# Minibinder mutations against ferrous iron transport protein A

The target was ferrous iron transport protein A from Actinomycetes, possibly a single domain of it: MSVLGVGARVVIRYRIEGGFTDALGNLTELDERFCTVATKRDEVRIDLSRVVATKGVPPPPTPRSRREAPDSGS

The starting design was a minibinder of 94 residues: SKSRKELFKEFLEELEKAFDKYEVSKKLRKKVLKAIRKAYKKGYIVAASIVSPDGKVISLNMGDIENATLVGSDVYVSDEEHDVEIFLFWFKPQ

The two are predicted to dock like this:
Amino acid sequence: MSVLGVGARVVIRYRIEGGFTDALGNLTELDERFCTVATKRDEVRIDLSRVVATKGVPPPPTPRSRREAPDSGS
Amino acid sequence: SKSRKELFKEFLEELEKAFDKYEVSKKLRKKVLKAIRKAYKKGYIVAASIVSPDGKVISLNMGDIENATLVGSDVYVSDEEHDVEIFLFWFKPQ
């Protein structure tokens, strides 16, 4: 729950029946009880009480030659 | 009951299957495995998400994370060849 806001790209691991799963995409809604993540496949509405991990993530990878050089250590 | 070492072995076997399924490059595998072994040596429970270019997700846990406490995370992305994203989570055991 740190500093993530609507518009951020996130990965969220949450409980479901039978285990855990993840949603990766843009956070489109966030309130006190729920968030919504727009993934490549669908929109996922998540009860925040089920969340076990969150992380803000960089933009998705781009095709080869258009990417800026990564900051991969010197 | 399974030992911590056996749980880690099983986690690595499932991770390797996921690496093969999405053709994760050797370079990326090395980076991810280095981070995982470091976390394992610190006593953490490791979990991983492997996300395909079309958004399919493989979610792996080293044993049971039901009551474990998240203590950190990390992100690894494919550089240019396979468009796979890998997310790691570290949990403190009970």

The site lay across the target's strands and neighboring loops. It combined the nonpolar Val11, Phe20, Leu24, Ala53 and Val57 with the charged Arg9, Arg13, Asp22, Arg41 and Lys55, and the binder faced it mainly with four strands of its own.

Every structure and every statement about binding here came from computational prediction, not from experiment. Each trial was compared with its parent, the best design up to that point.

## The strands opposite target Lys55, Arg9 and Arg13

In trial 1, V75A was expected to enhance affinity. Val75, in binder strand 3, had rested against target Lys55. The smaller alanine only grazed that lysine, while binder Ser73 came into contact with it. Trimming the side chain may have let the strand settle more comfortably around the long lysine. V75A was carried forward.

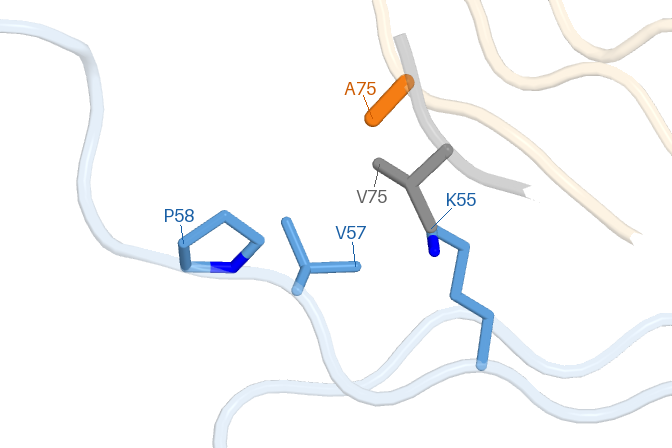
V75A beside target Lys55, Val57 and Pro58, with the old side chain in gray, the new one in orange and the target's residues in blue. Throughout, dashed lines are the polar contacts of just the one model drawn; the text counts only contacts that most of the models share.

Trial 2, E85A, was predicted to destabilize the complex severely. Glu85, in binder strand 4, had formed a salt bridge with target Arg9. Alanine has neither the charge nor the reach for that pairing, and the mutant could not be placed reliably on the target, suggesting that the bridge helped fix the binder's position.

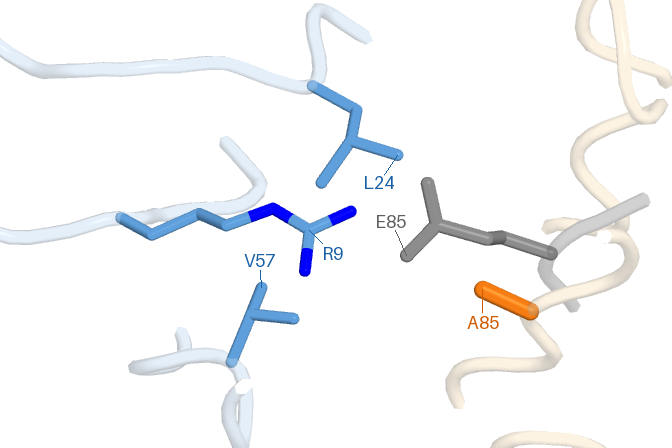
E85A with target Arg9, Leu24 and Val57.

L60I, in trial 3, was expected to reduce affinity. Leu60 in binder strand 2 had made a backbone hydrogen bond to target Arg13, whereas Ile60 was left with only a faint contact. The backbone hydrogen bond between binder Asp54 and target Arg41 also disappeared. Isoleucine branches closer to the main chain than leucine does, which may have disturbed the strand's fit.

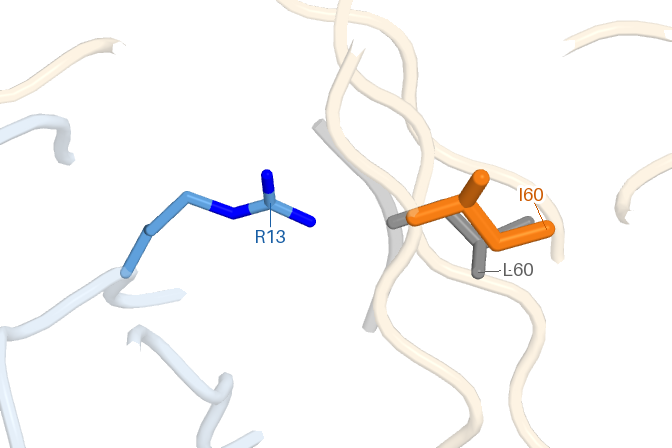
L60I next to target Arg13.

With D74Y in trial 4, predicted affinity was essentially unchanged. Aspartate and tyrosine at this strand 3 position both had only marginal contact with target Lys55. Elsewhere, binder Ser78 met target Pro61 and binder Glu66 lost touch with target Arg15. The aromatic ring apparently found little to engage, and the parent kept Asp74.

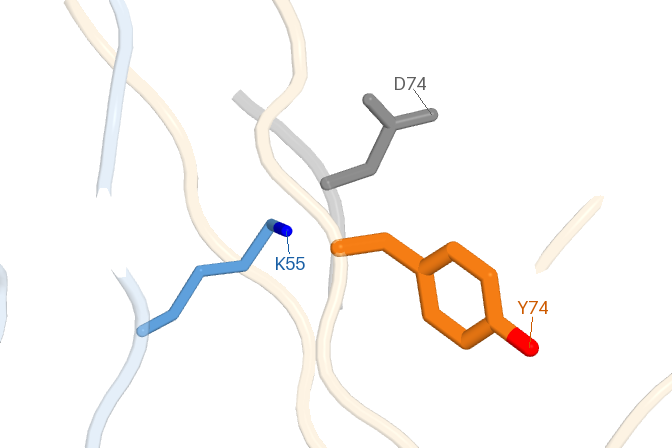
D74Y near target Lys55.

## The central face, helix 2 and the loop at target Arg41

Trial 5 combined F87Y/F89M and was expected to reduce affinity greatly. In binder strand 4, Phe87 had covered target Val11, Leu24 and Val57, and Phe89 had covered target Val11 and Ala53. The double mutant had no dependable binding position. A hydroxyl group on this nonpolar patch, or a flexible chain in place of a flat ring, could each have been costly, but the trial did not separate them.

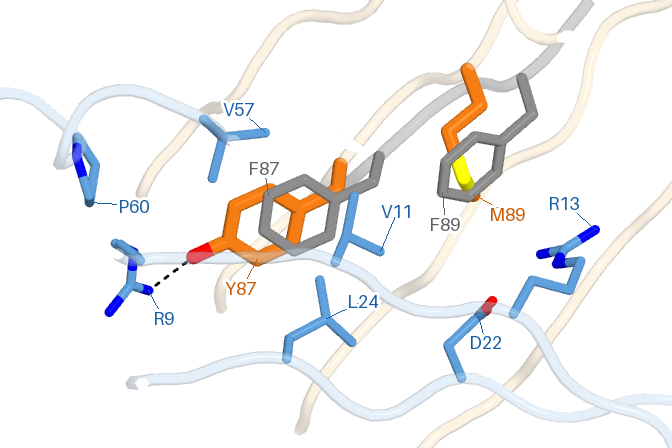
F87Y/F89M among target residues including Val11, Arg13, Leu24 and Val57.

In trial 6, L28F was predicted to destabilize the complex. Neither leucine nor phenylalanine at this position in binder helix 2 kept a persistent contact with the target, so the contacts did not explain the result. The larger ring may have strained the binder's own packing.

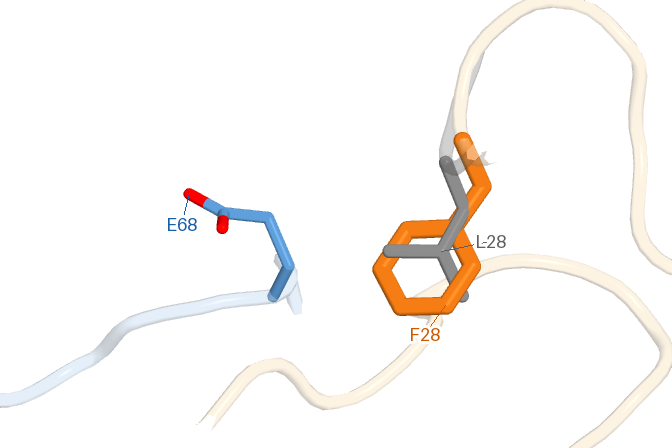
L28F with target Glu68, the old binder superimposed on the new pose.

S49A, in trial 7, was predicted to stabilize the complex. Ser49 in binder strand 1 had hydrogen-bonded to target Arg13 and Asp22. Alanine gave up those bonds but still lay against Asp22. Binder Phe89 gained contact with target Arg13, while binder Val57 drew away from target Asp22. A hydroxyl must shed water to enter an interface, and here its bonds may not have repaid that cost. The parent became V75A/S49A.

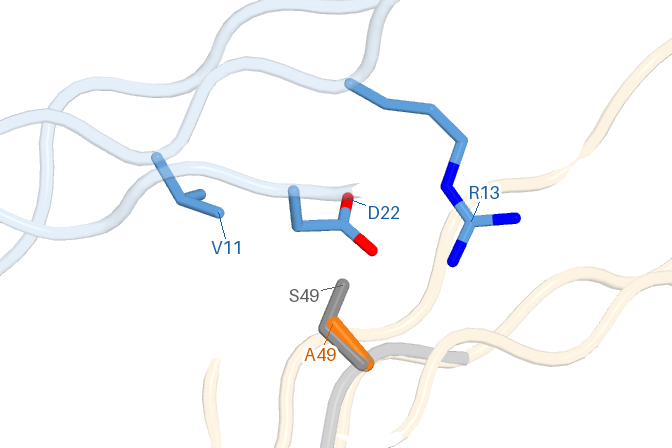
S49A with target Val11, Arg13 and Asp22.

Trial 8, D54E, left the predicted stability of the complex about where it was. Asp54, in a binder loop, had held target Arg41 through a salt bridge and a backbone hydrogen bond. The longer glutamate kept the charge but merely brushed target Lys40 and Arg41. These loop interactions therefore seemed to contribute little on balance, and the mutation was not retained.

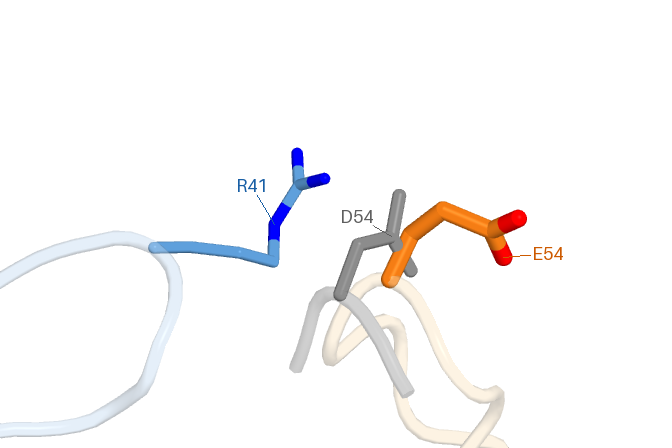
D54E beside target Arg41.

## The sheet and loops facing target Arg9, Asp22 and Lys55

A large reduction in affinity was expected for E85L in trial 9. Binder Leu85 could not form the salt bridge and only skimmed target Arg9, Leu24 and Val57. Binder Ala75 gained contact with target Lys55 and Pro58, and binder Val57 with target Asp22, but binder Asp54 and Lys56 both let go of target Arg41. The added packing apparently could not make up for the missing charge pair.

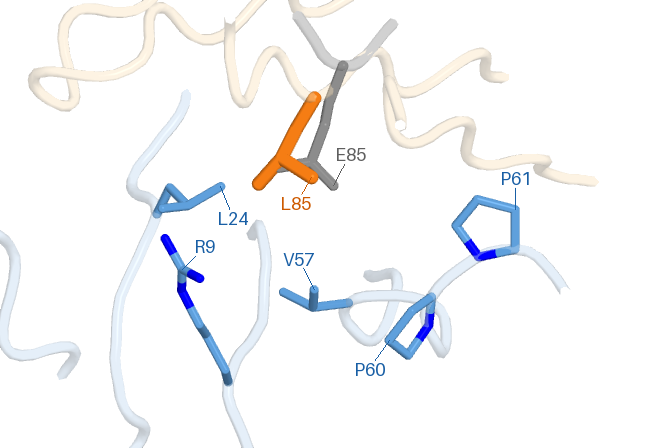
E85L with target Arg9, Leu24, Val57, Pro60 and Pro61.

Trial 10 introduced V57I/S73Q, which was predicted to destabilize the complex strongly. In binder strand 2, Ile57 pressed against target Asp22 and Ala23, where valine had hardly reached Asp22. In strand 3, Gln73 kept serine's contact with target Lys55 and added a hydrogen bond to the backbone of target Thr54. Binder Asp54 lost its backbone bond to target Arg41. The added contacts did not explain the outcome; either larger side chain may have crowded the interface.

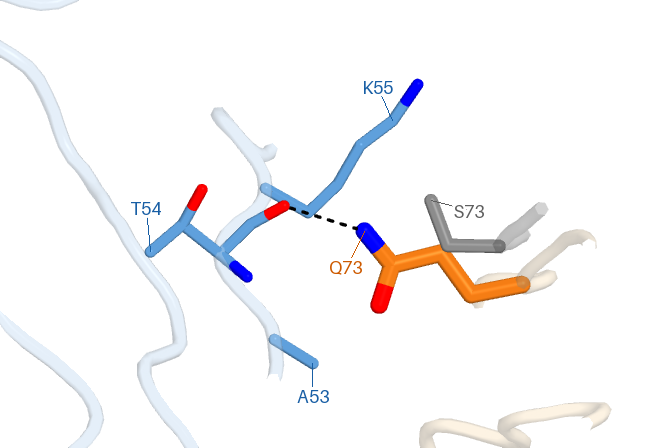
S73Q with target Ala53, Thr54 and Lys55.

E80D, in trial 11, was expected to have no appreciable effect on affinity. Glu80, in a binder loop, had no lasting target contact in the parent, and aspartate came only just within reach of target Arg66. Binder Ser59 gained a hydrogen bond to target Thr21. Shortening a peripheral acid seemed to matter little, and Glu80 stayed.

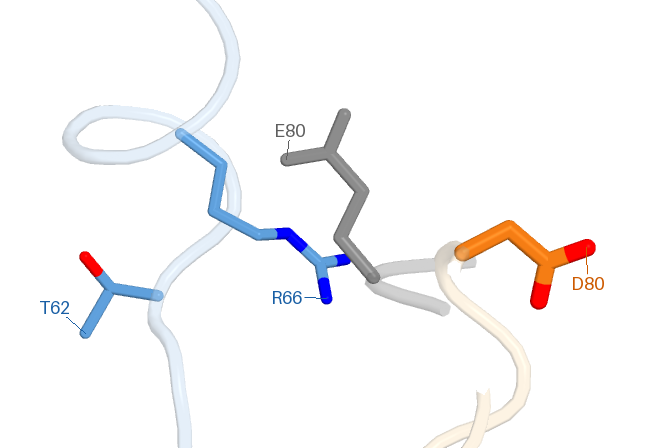
E80D near target Thr62 and Arg66.

In trial 12, N61S/F87H was expected to reduce affinity. Ser61 in binder strand 2 preserved asparagine's hydrogen bond to target Arg13. Binder His87 still touched target Val11 and Val57, but lost Leu24 and hydrogen-bonded to Lys55. Binder Asp74 and Phe89 also engaged that lysine. Poorer coverage of the nonpolar patch by a smaller, polar ring was a plausible cause, although N61S could have contributed.

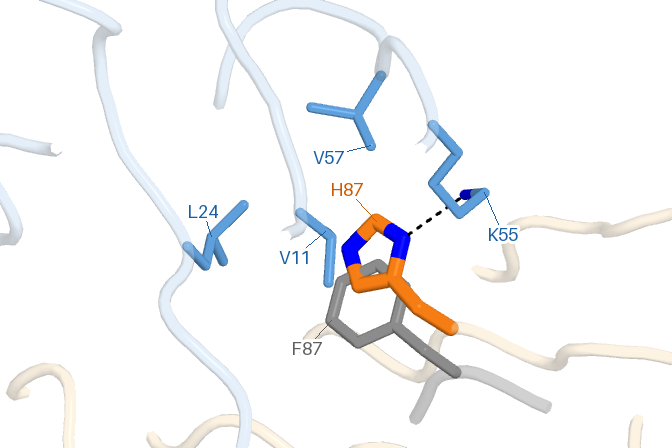
F87H with target Val11, Leu24, Lys55 and Val57.

## Strands 4 and 2, opposite target Arg9, Arg13 and Val52

Trial 13, E85M, was predicted to destabilize the complex markedly. Binder Met85 lay against target Leu24 instead of pairing with Arg9. Binder Ala75 and Val77 reached target Pro58 and binder Phe91 reached target Val52, but binder Phe89 came off target Val11. Methionine is roughly as long as glutamate, so length without charge appeared insufficient.

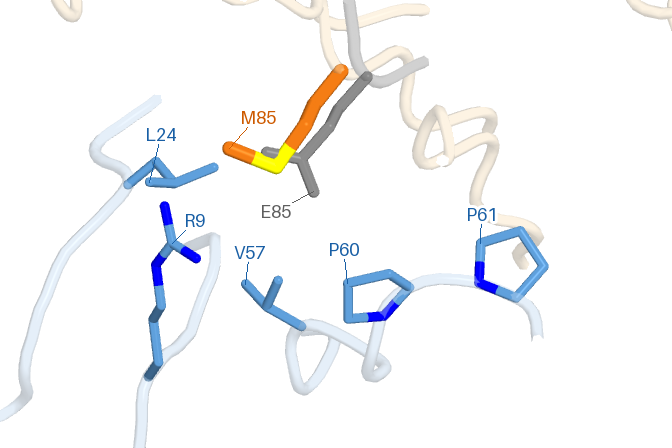
E85M with target Arg9, Leu24, Val57, Pro60 and Pro61.

Affinity was also expected to fall with E85S in trial 14. Binder Ser85 lacked the salt bridge to target Arg9 and made only a glancing contact with target Leu24. The predicted penalty was milder than for alanine, leucine or methionine, perhaps because a polar group suited the surroundings of the arginine better.

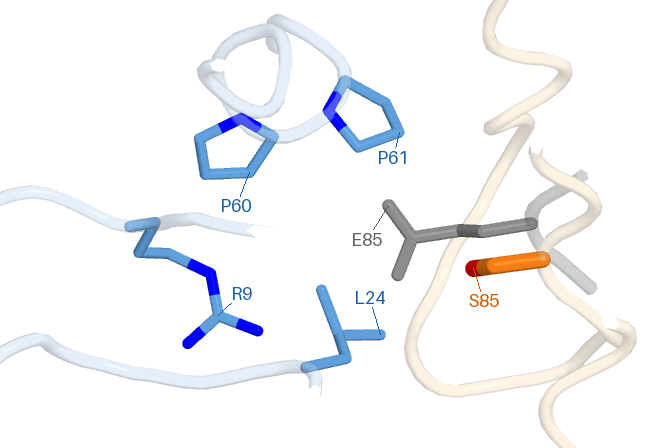
E85S with target Arg9, Leu24, Pro60 and Pro61.

For L60Y/E85D, in trial 15, the prediction was a much less stable complex. Binder Tyr60 kept the backbone hydrogen bond to target Arg13, and binder Asp85 kept the salt bridge to target Arg9. Yet the binder shifted on the target: its Ser59 lost contact with target Thr21 and its hydrogen bond to the Asp22 backbone, and its Lys56 left target Arg41. The shorter acid, the bulkier ring or both may have displaced it.

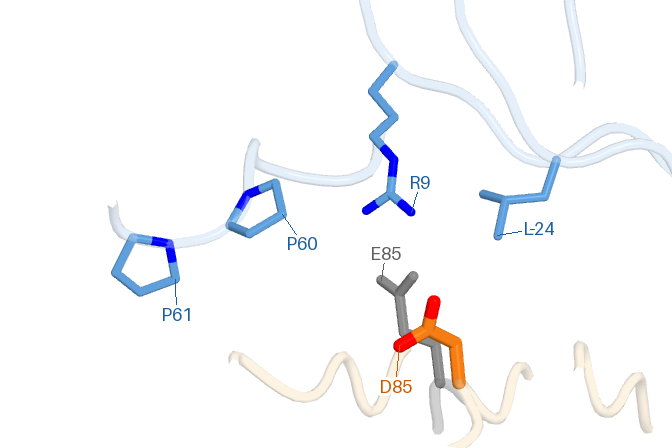
E85D with target Arg9, Leu24, Pro60 and Pro61.

L60W alone, in trial 16, was expected to reduce affinity sharply. The backbone hydrogen bond to target Arg13 survived, but neighboring binder Ser59 again lost contact with target Thr21. That small change hardly explained so large an effect. Since isoleucine had also fared poorly, leucine's shape may have been important for supporting strand 2. The result also made tyrosine a possible culprit in trial 15, without clearing Asp85.

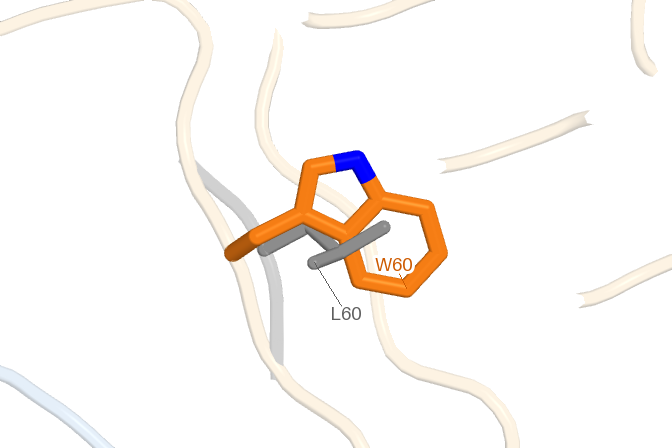
L60W, with no target residue near enough to be drawn.

Trial 17, W90Y/F91W, was predicted to stabilize the complex. Position 90 in binder strand 4 had no sustained target contact before or after. Binder Trp91, however, lay against target Val52 and Ala53, which phenylalanine had scarcely reached. Binder Asn61 gained contact with target Phe20, Ile65 with target Val52, and Ser73 hydrogen-bonded to target Lys55, while binder Glu66 lost a salt bridge to target Arg15. The broader indole ring plausibly covered more nonpolar surface, though neither mutation was tested alone. Both were kept.

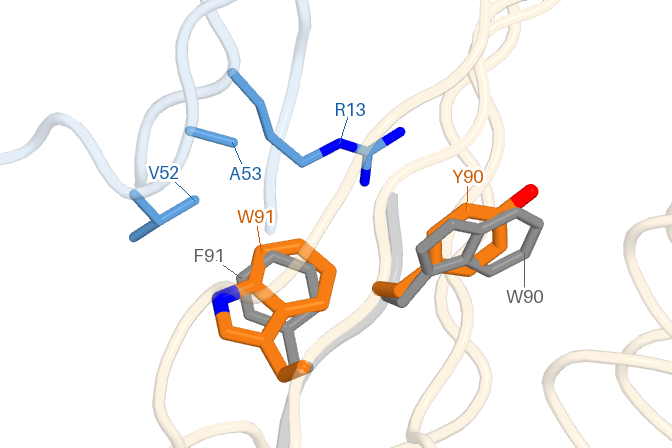
W90Y/F91W with target Arg13, Val52 and Ala53.

## The whole interface

The best design carried S49A/V75A/W90Y/F91W. It was expected to have much higher affinity than the starting design, and its interface was predicted with confidence.

Its sequence was: SKSRKELFKEFLEELEKAFDKYEVSKKLRKKVLKAIRKAYKKGYIVAAAIVSPDGKVISLNMGDIENATLVGSDAYVSDEEHDVEIFLFYWKPQ

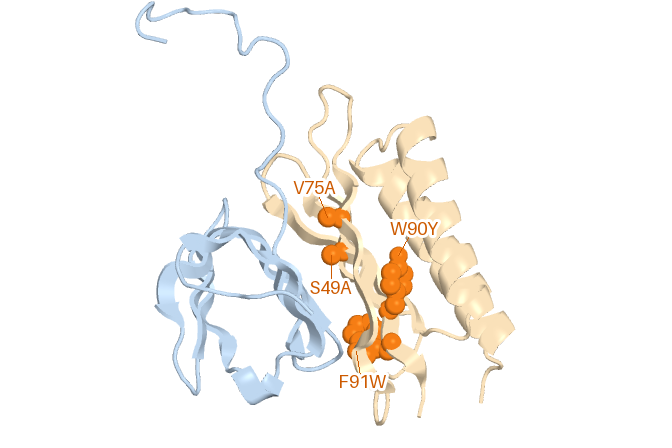
The final complex, with the target in pale blue, the binder in pale orange and the side chains that differ from the start as orange spheres.

The predictions favored a binder whose strand 4 paired a charge with an aromatic surface. Glutamate at binder position 85 met target Arg9, and every uncharged replacement tried was expected to reduce affinity. Phe87 and Phe89 covered the target patch of Val11, Leu24, Ala53 and Val57, and Trp91, introduced together with Tyr90, extended that cover to target Val52. Both designs with a more polar ring at 87 fared worse, although each carried a second mutation.

Small side chains were favored at binder positions 49 and 75, with alanine facing target Asp22 and Lys55, respectively. Leucine was preferred at 60, where the binder backbone met target Arg13, flanked by Ser59 and Asn61 hydrogen-bonding to target Asp22 and Arg13. The substitutions tried at 54, 74 and 80 made little predicted difference.

The models argued against removing the charge at 85, placing isoleucine or a large ring at 60, putting phenylalanine at 28, or enlarging 57 and 73 together. Extra contacts alone were a poor guide: the predictions favored keeping the Arg9 salt bridge, covering the nonpolar patch and leaving room beside target Asp22 and Lys55.